Side-chain choices in a minibinder for single-stranded DNA-binding protein

The target, single-stranded DNA-binding protein: MAQSGINKVILLGNLGQDPEVRYTAGGVPIANVSIATSNSWKDKNSGELVEQTEWHRIVFFNRLAEIVEQYLKKGSKVYVEGQLRTNSWEDKNTGEKKFRTEIVAREMQMLSSRGDMNQQTQDNDVANQSSQISEEEKVPWDDEDIPF

The starting minibinder, 84 residues long: SNLYRSNLSDAEDDAEDDALWRAYQVYDMVDHGGSPAEILEVMRTPEFQAALRYMRNSKDPNLRGIFREMEALRRRLEAEVAAQ

Modelled complex:
Amino acid sequence: MAQSGINKVILLGNLGQDPEVRYTAGGVPIANVSIATSNSWKDKNSGELVEQTEWHRIVFFNRLAEIVEQYLKKGSKVYVEGQLRTNSWEDKNTGEKKFRTEIVAREMQMLSSRGDMNQQTQDNDVANQSSQISEEEKVPWDDEDIPF
Amino acid sequence: SNLYRSNLSDAEDDAEDDALWRAYQVYDMVDHGGSPAEILEVMRTPEFQAALRYMRNSKDPNLRGIFREMEALRRRLEAEVAAQ
């Protein structure tokens, strides 16, 4: 239901590389990340598995950026909510208007990879992660196969 | 699920988020070699001016620091345009 429009992005995916973090002169951190999301399905005509990966640019400010800097690295799985924002500028080399759309993050939850869950595992979690061998066999090709 | 959530301040106060994004917009334009005139035009918009007022009046010294940086940048860019 949209009254004035909805600008909402919800993503669950993996970082393609370590976050790029910098600080303003005022001390506010700014973190840029790329997050990959993937779908796969079976092509009805060929029967072959098809995979589609989308890359998303996310920017984090202030306290979110601090968390990103401290805890996220290439391959980290994260849930992000935010909104699309577009910047534009005239390219100094060509004189043409360029646009960049990014997702400004408003909320984030770090989701452990299988390894992260193991670092503080309880006995039941260890048992679950032993059975995670099947989950790992299923998941890592999606996470690790993301071309970047 | 693993809830390593940042306790993100929901100071996703729309005004603070907007102000930070507007400052980021200008930093990004500078990084990509945007012309001084174009950057100044962005800074003159009512939306950017509202962001500046928000940062100027913020209790957060980091945001007030961004305000001072934006004002210093504006002066430099105005000087550059005047010299061209």

The site lies mostly on the target's strands, where hydrophobic Val28, Phe61, Trp89 and Val104 mix with positively charged Arg22, Arg85, Arg100 and Arg106. The binder lays helix 1 across this surface, supported by helices 2 and 4 and its N-terminal loop.

All structures and binding effects here are computed, and none has been tested experimentally. Each design adds one mutation to the current lead, initially the starting sequence, and a mutation is kept only if it strengthens the modeled interaction.

Problem: What does Tyr4Phe do in the binder's N-terminal loop?

Solution: The modeled interaction stays about the same. Without its hydroxyl, the ring still rests on target Met110. It also contacts target Ile67 and gains a backbone hydrogen bond to Met108, to no clear benefit.

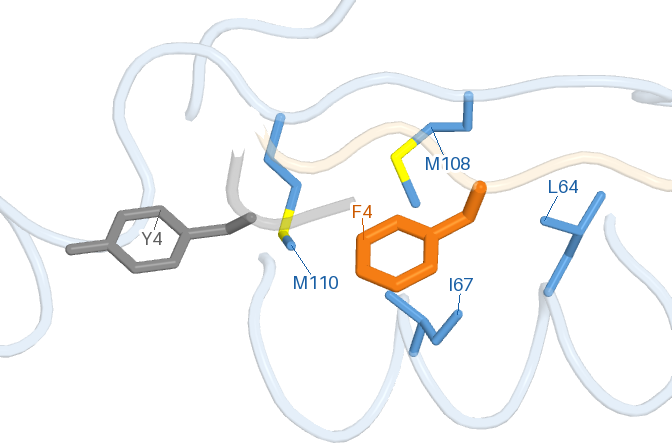
Tyr4Phe by target Ile67, Met108 and Met110, with the old binder overlaid on the new pose, the old side chain gray, the new orange and the target blue. Throughout, dashed lines are the polar contacts of just the one model drawn; a bond that most other predictions lack is treated as absent in the text.

Problem: How does Ile66Lys fare in helix 4?

Solution: It weakens the modeled interaction. Lysine keeps the contact with target Val28 and hydrogen-bonds to Thr24, but other binder residues lose packing against target Val28, Trp89 and Glu90. A charged side chain probably suits this partly hydrophobic patch poorly.

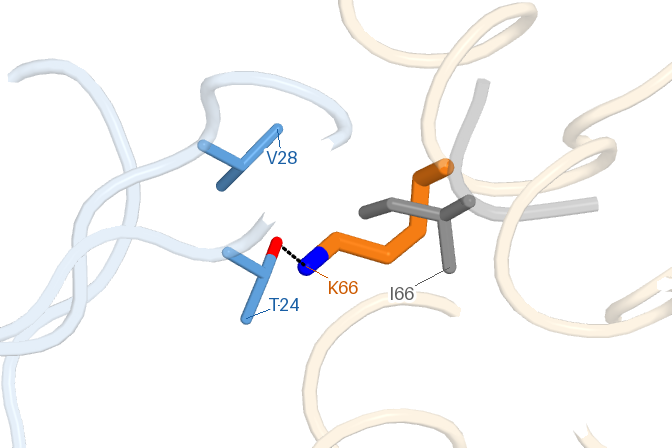
Ile66Lys beside target Thr24 and Val28.

Problem: What follows from Asp17Leu in helix 1?

Solution: The modeled interaction gets stronger, and this design becomes the current lead. A salt bridge to target Arg106 gives way to packing against the same residue. Arginine has a hydrocarbon stem beneath its charged tip, and covering that may be worth more here than pairing charges.

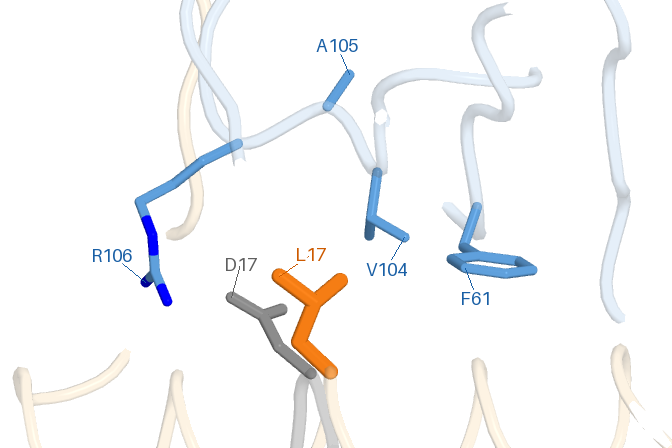
Asp17Leu among target Phe61, Val104 and Arg106.

Problem: Does Asp31Ser, late in helix 1, make a difference?

Solution: Hardly any, in the model. Serine gives up the salt bridge to target Arg22 and only grazes Pro147. The bridge may contribute little, or new packing between binder Tyr27 and target Phe148 may compensate.

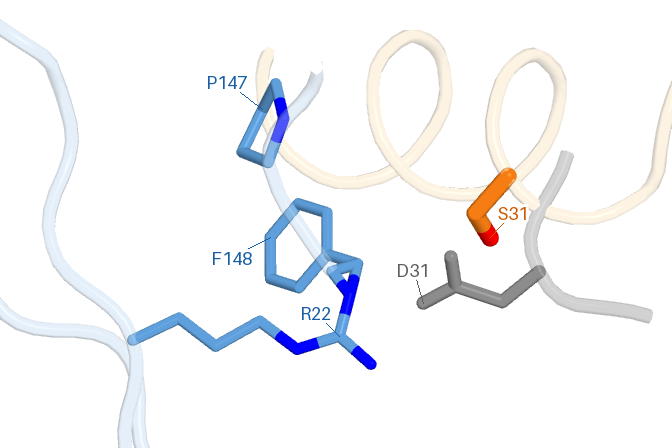
Asp31Ser with target Arg22, Pro147 and Phe148.

Problem: What about His32Asn, one position along?

Solution: The modeled interaction holds steady. Both side chains lie against target Trp89, and a backbone hydrogen bond with that residue replaces histidine's bond to target Arg100, apparently an even trade.

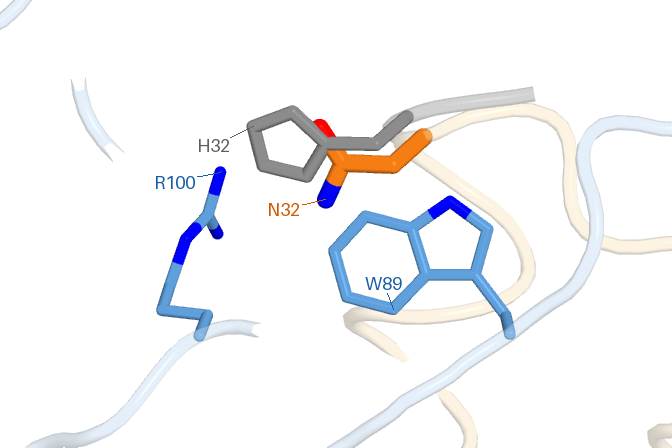
His32Asn beside target Trp89 and Arg100.

Problem: How does Asn2Gln play out near the binder's N-terminus?

Solution: Predicted strength is similar. Faint contact moves from target Gln109 and Met110 to Leu111. Binder Tyr4 and Arg5 also lose contacts, suggesting that this loop can rearrange at little cost.

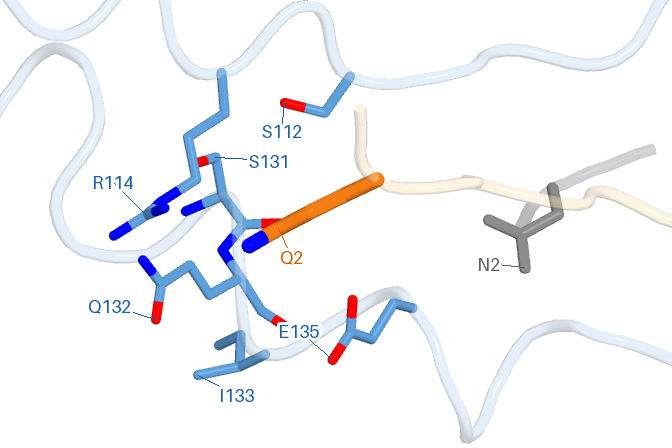
Asn2Gln, overlaid on the new pose, with target residues including Ser112 and Arg114.

Problem: What happens with Arg22Gln in the binder's helix 1?

Solution: The modeled interaction is essentially unchanged. Glutamine removes a positive charge near target Arg85, but binder Gln25 loses a hydrogen bond to target Asn87, which may cancel any relief.

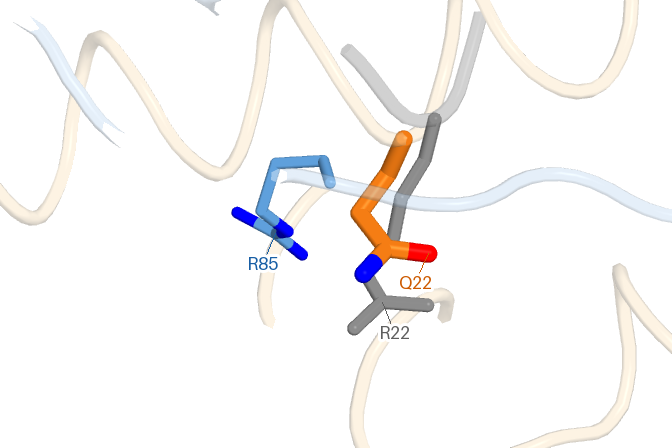
Binder Arg22Gln near target Arg85.

Problem: What is the effect of Glu69Met in helix 4?

Solution: Modeled strength stays level. Glutamate touches target Thr24 and Ala25 and hydrogen-bonds to the backbone of Ala25 and Gly26, while methionine keeps only the Ala25 packing. Those bonds may offer little over bonds to water.

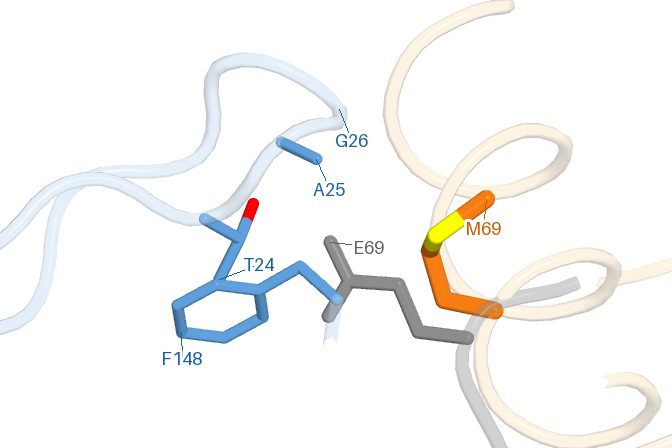
Glu69Met beside target Thr24, Ala25 and Gly26.

Problem: How does helix 1 take Asp28Gln?

Solution: The modeled interaction strengthens, so the mutation joins the current lead. Aspartate's salt bridge to target Arg100 is replaced by hydrogen bonds to Asn87 and Glu102 and packing on Trp89. The longer, neutral amide can donate a hydrogen bond to a glutamate that aspartate would repel, a plausible reason for the gain.

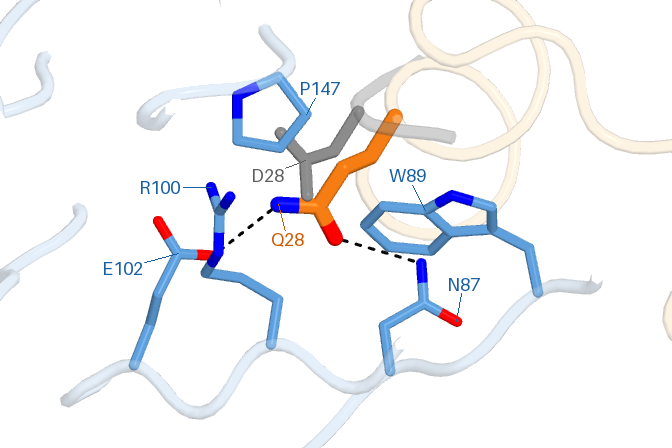
Asp28Gln among target Asn87, Trp89, Arg100 and Glu102.

Problem: What does Trp21Gln do in the middle of helix 1?

Solution: The modeled interaction gets far weaker. Tryptophan spans target Phe61, Arg85 and Val104, whereas glutamine no longer packs against Phe61. The salt bridge from binder Asp18 to target Arg85 goes too, as does a backbone hydrogen bond between binder Gln25 and target Asn87. The broad ring probably both fills space and steadies its neighbors.

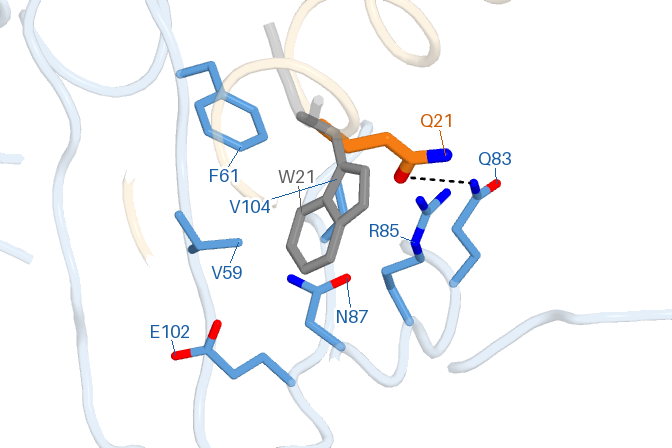
Trp21Gln with target Phe61, Arg85, Asn87 and Val104.

Problem: Back in helix 4, what comes of Ile66Leu?

Solution: A stronger modeled interaction makes this the current lead. Both isomers touch target Thr24 and Val28, and binder Glu69 gains packing on target Thr24. Leucine's branching may fit better, though its own contacts do not explain the difference.

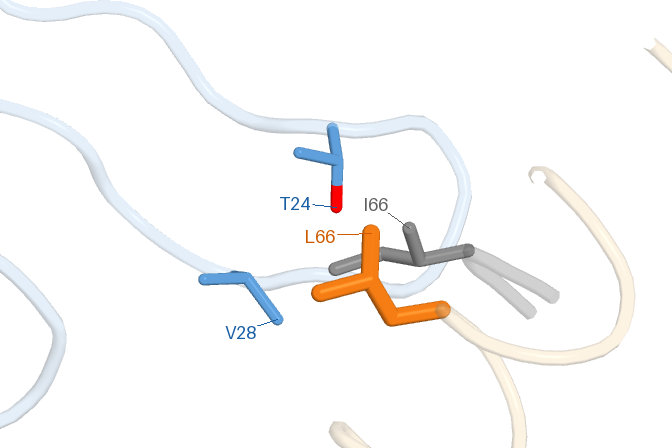
Ile66Leu against target Thr24 and Val28.

Problem: How does the binder respond to the charge reversal Arg22Glu?

Solution: Its modeled interaction is about as strong as before. Glutamate forms a salt bridge with target Arg85 where like charges had met, but the pose shifts and binder Gln25, Gln28 and Glu69 lose contacts, possibly offsetting the attraction.

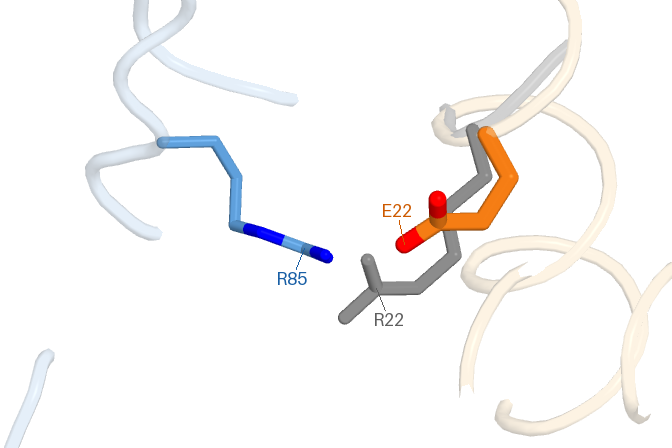
Binder Arg22Glu beside target Arg85.

Problem: What does Leu20Asn change in helix 1?

Solution: The modeled interaction becomes weaker. Asparagine still touches target Phe61, but the binder moves and its Leu17 comes away from target Arg106. A polar amide is probably a poorer partner than leucine for the aromatic ring.

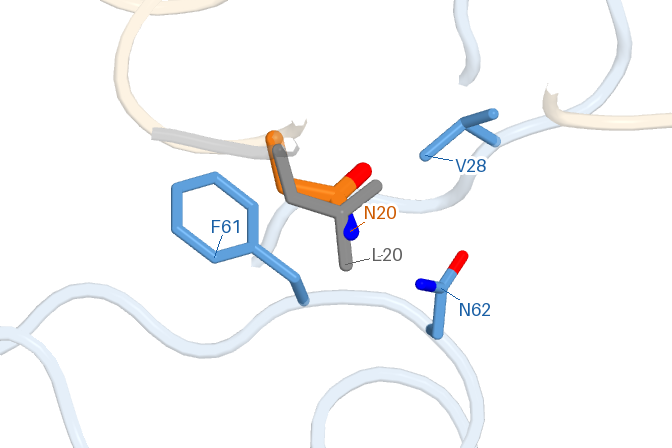
Leu20Asn near target Val28, Phe61 and Asn62.

Problem: How does His32Asn behave with binder Gln28 now nearby?

Solution: Again, predicted strength scarcely moves. Asparagine retains the packing on target Trp89 and adds a hydrogen bond to Arg100. The pose also shifts, bringing binder Glu38 near the like-charged target Glu90.

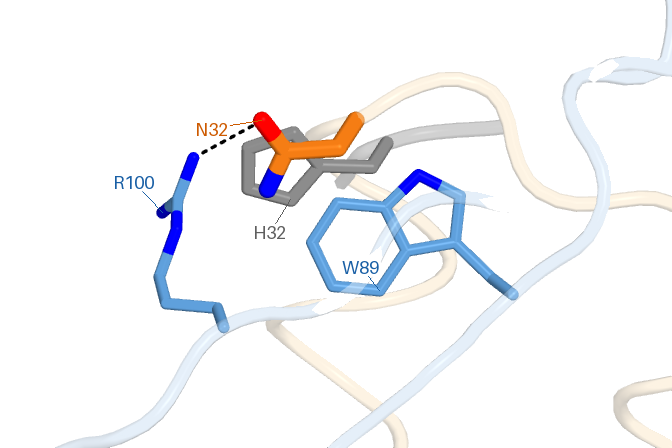
His32Asn with target Trp89 and Arg100.

Problem: And Tyr4Phe, applied to the current lead?

Solution: It leaves the modeled interaction much as it was. Either ring sits against target Met110, so the hydroxyl seems dispensable in both backgrounds.

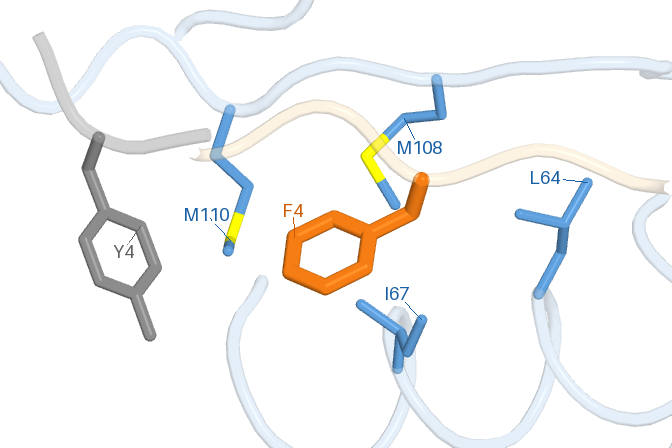
Tyr4Phe, overlaid on the new pose, near target Ile67, Met108 and Met110.

Problem: What does Leu8Pro do in the N-terminal loop?

Solution: There is no clear change in modeled strength. Leucine's packing on target Leu64 and Ile67 disappears, and proline merely brushes Arg63. The contacts do not explain why this loss is tolerated.

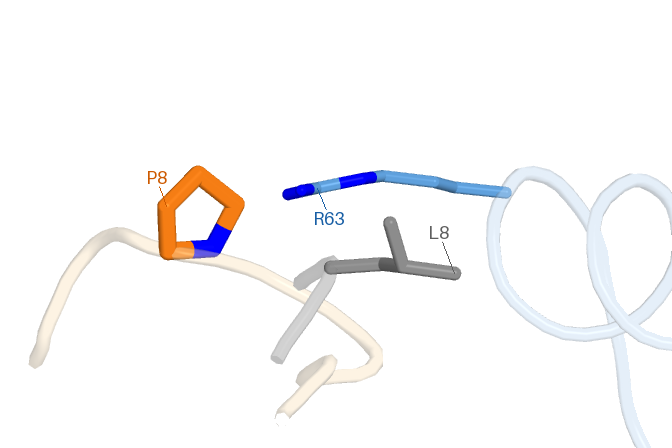
Leu8Pro, overlaid on the new pose, near target Arg63.

Problem: Does the extra length of Asp18Glu matter in helix 1?

Solution: The modeled interaction is comparable. Both acids form a salt bridge with target Arg85. New backbone hydrogen bonds from binder Gly33 and Ser35 to target Lys92 and Glu90 bring no evident advantage.

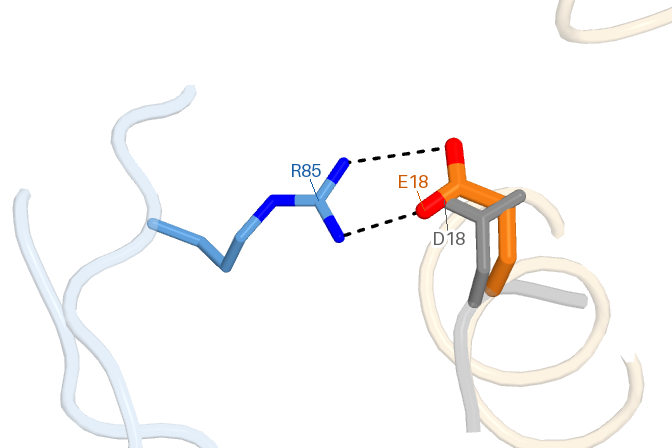
Asp18Glu facing target Arg85.

Problem: What results from Asp13Leu, early in helix 1?

Solution: The modeled interaction grows stronger, and the mutation is kept. Aspartate has no consistent partner, whereas leucine settles against target Arg106, probably helping as binder Leu17 does. The pose also shifts, and a new hydrogen bond from binder Asn2 to the backbone of target Met110 may contribute.

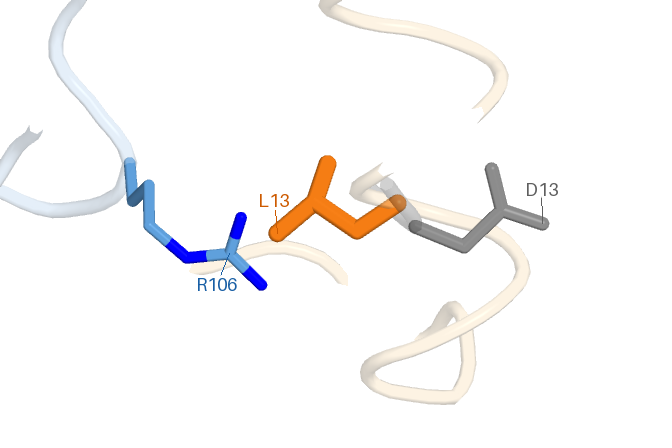
Asp13Leu beside target Arg106.

Problem: How does Asn2Ile fare in the N-terminal loop?

Solution: Modeled strength is little altered. Isoleucine loses asparagine's hydrogen bonds to target Met110 and only skims that strand. New contacts from binder Ser1 and Leu3 to target Gln109 may make up the difference.

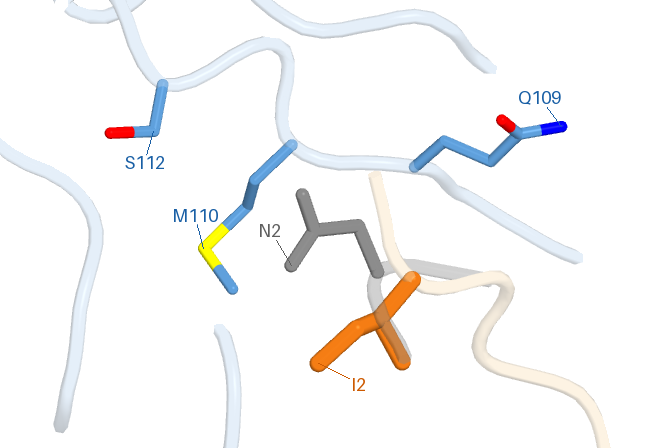
Asn2Ile near target Gln109, Met110 and Ser112.

The best design overall carries Asp13Leu/Leu17 from Asp17Leu, along with Asp28Gln/Ile66Leu, and its modeled interaction is far stronger than that of the start.

Its sequence: SNLYRSNLSDAELDAELDALWRAYQVYQMVDHGGSPAEILEVMRTPEFQAALRYMRNSKDPNLRGLFREMEALRRRLEAEVAAQ

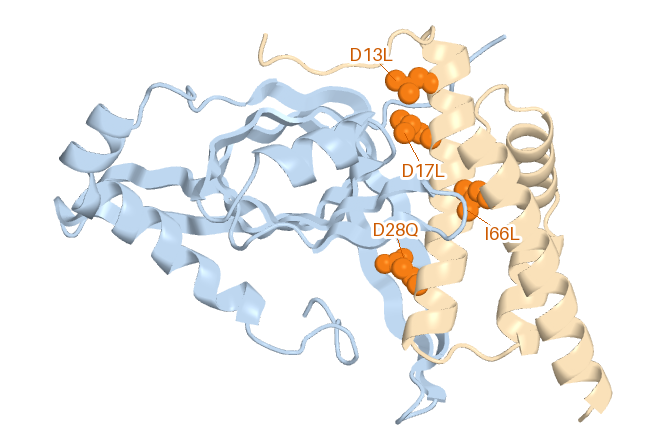
The final complex, with the target pale blue, the binder pale orange and the side chains of Asp13Leu/Asp17Leu/Asp28Gln/Ile66Leu as orange spheres.

The predictions favor a hydrophobic face on binder helix 1: leucines at 13 and 17 against target Arg106, leucine at 20 on target Phe61, and tryptophan at 21 over target Arg85 and Val104. Further along, they favor neutral glutamine at 28, hydrogen-bonded to target Asn87 and Glu102. Binder Tyr24 and Gln25 share that polar network, though neither is varied here. In helix 4, leucine at 66 is preferred against target Thr24 and Val28, while the tested positions in the binder's N-terminal loop are forgiving.

The models argue against polar amides at binder positions 20 and 21 and lysine at 66. They also caution against meeting every target arginine with an acid. Binder Asp14, Asp18 and Asp31 retain their salt bridges, but at 17 and 28, packing or neutral hydrogen bonding is predicted to serve better.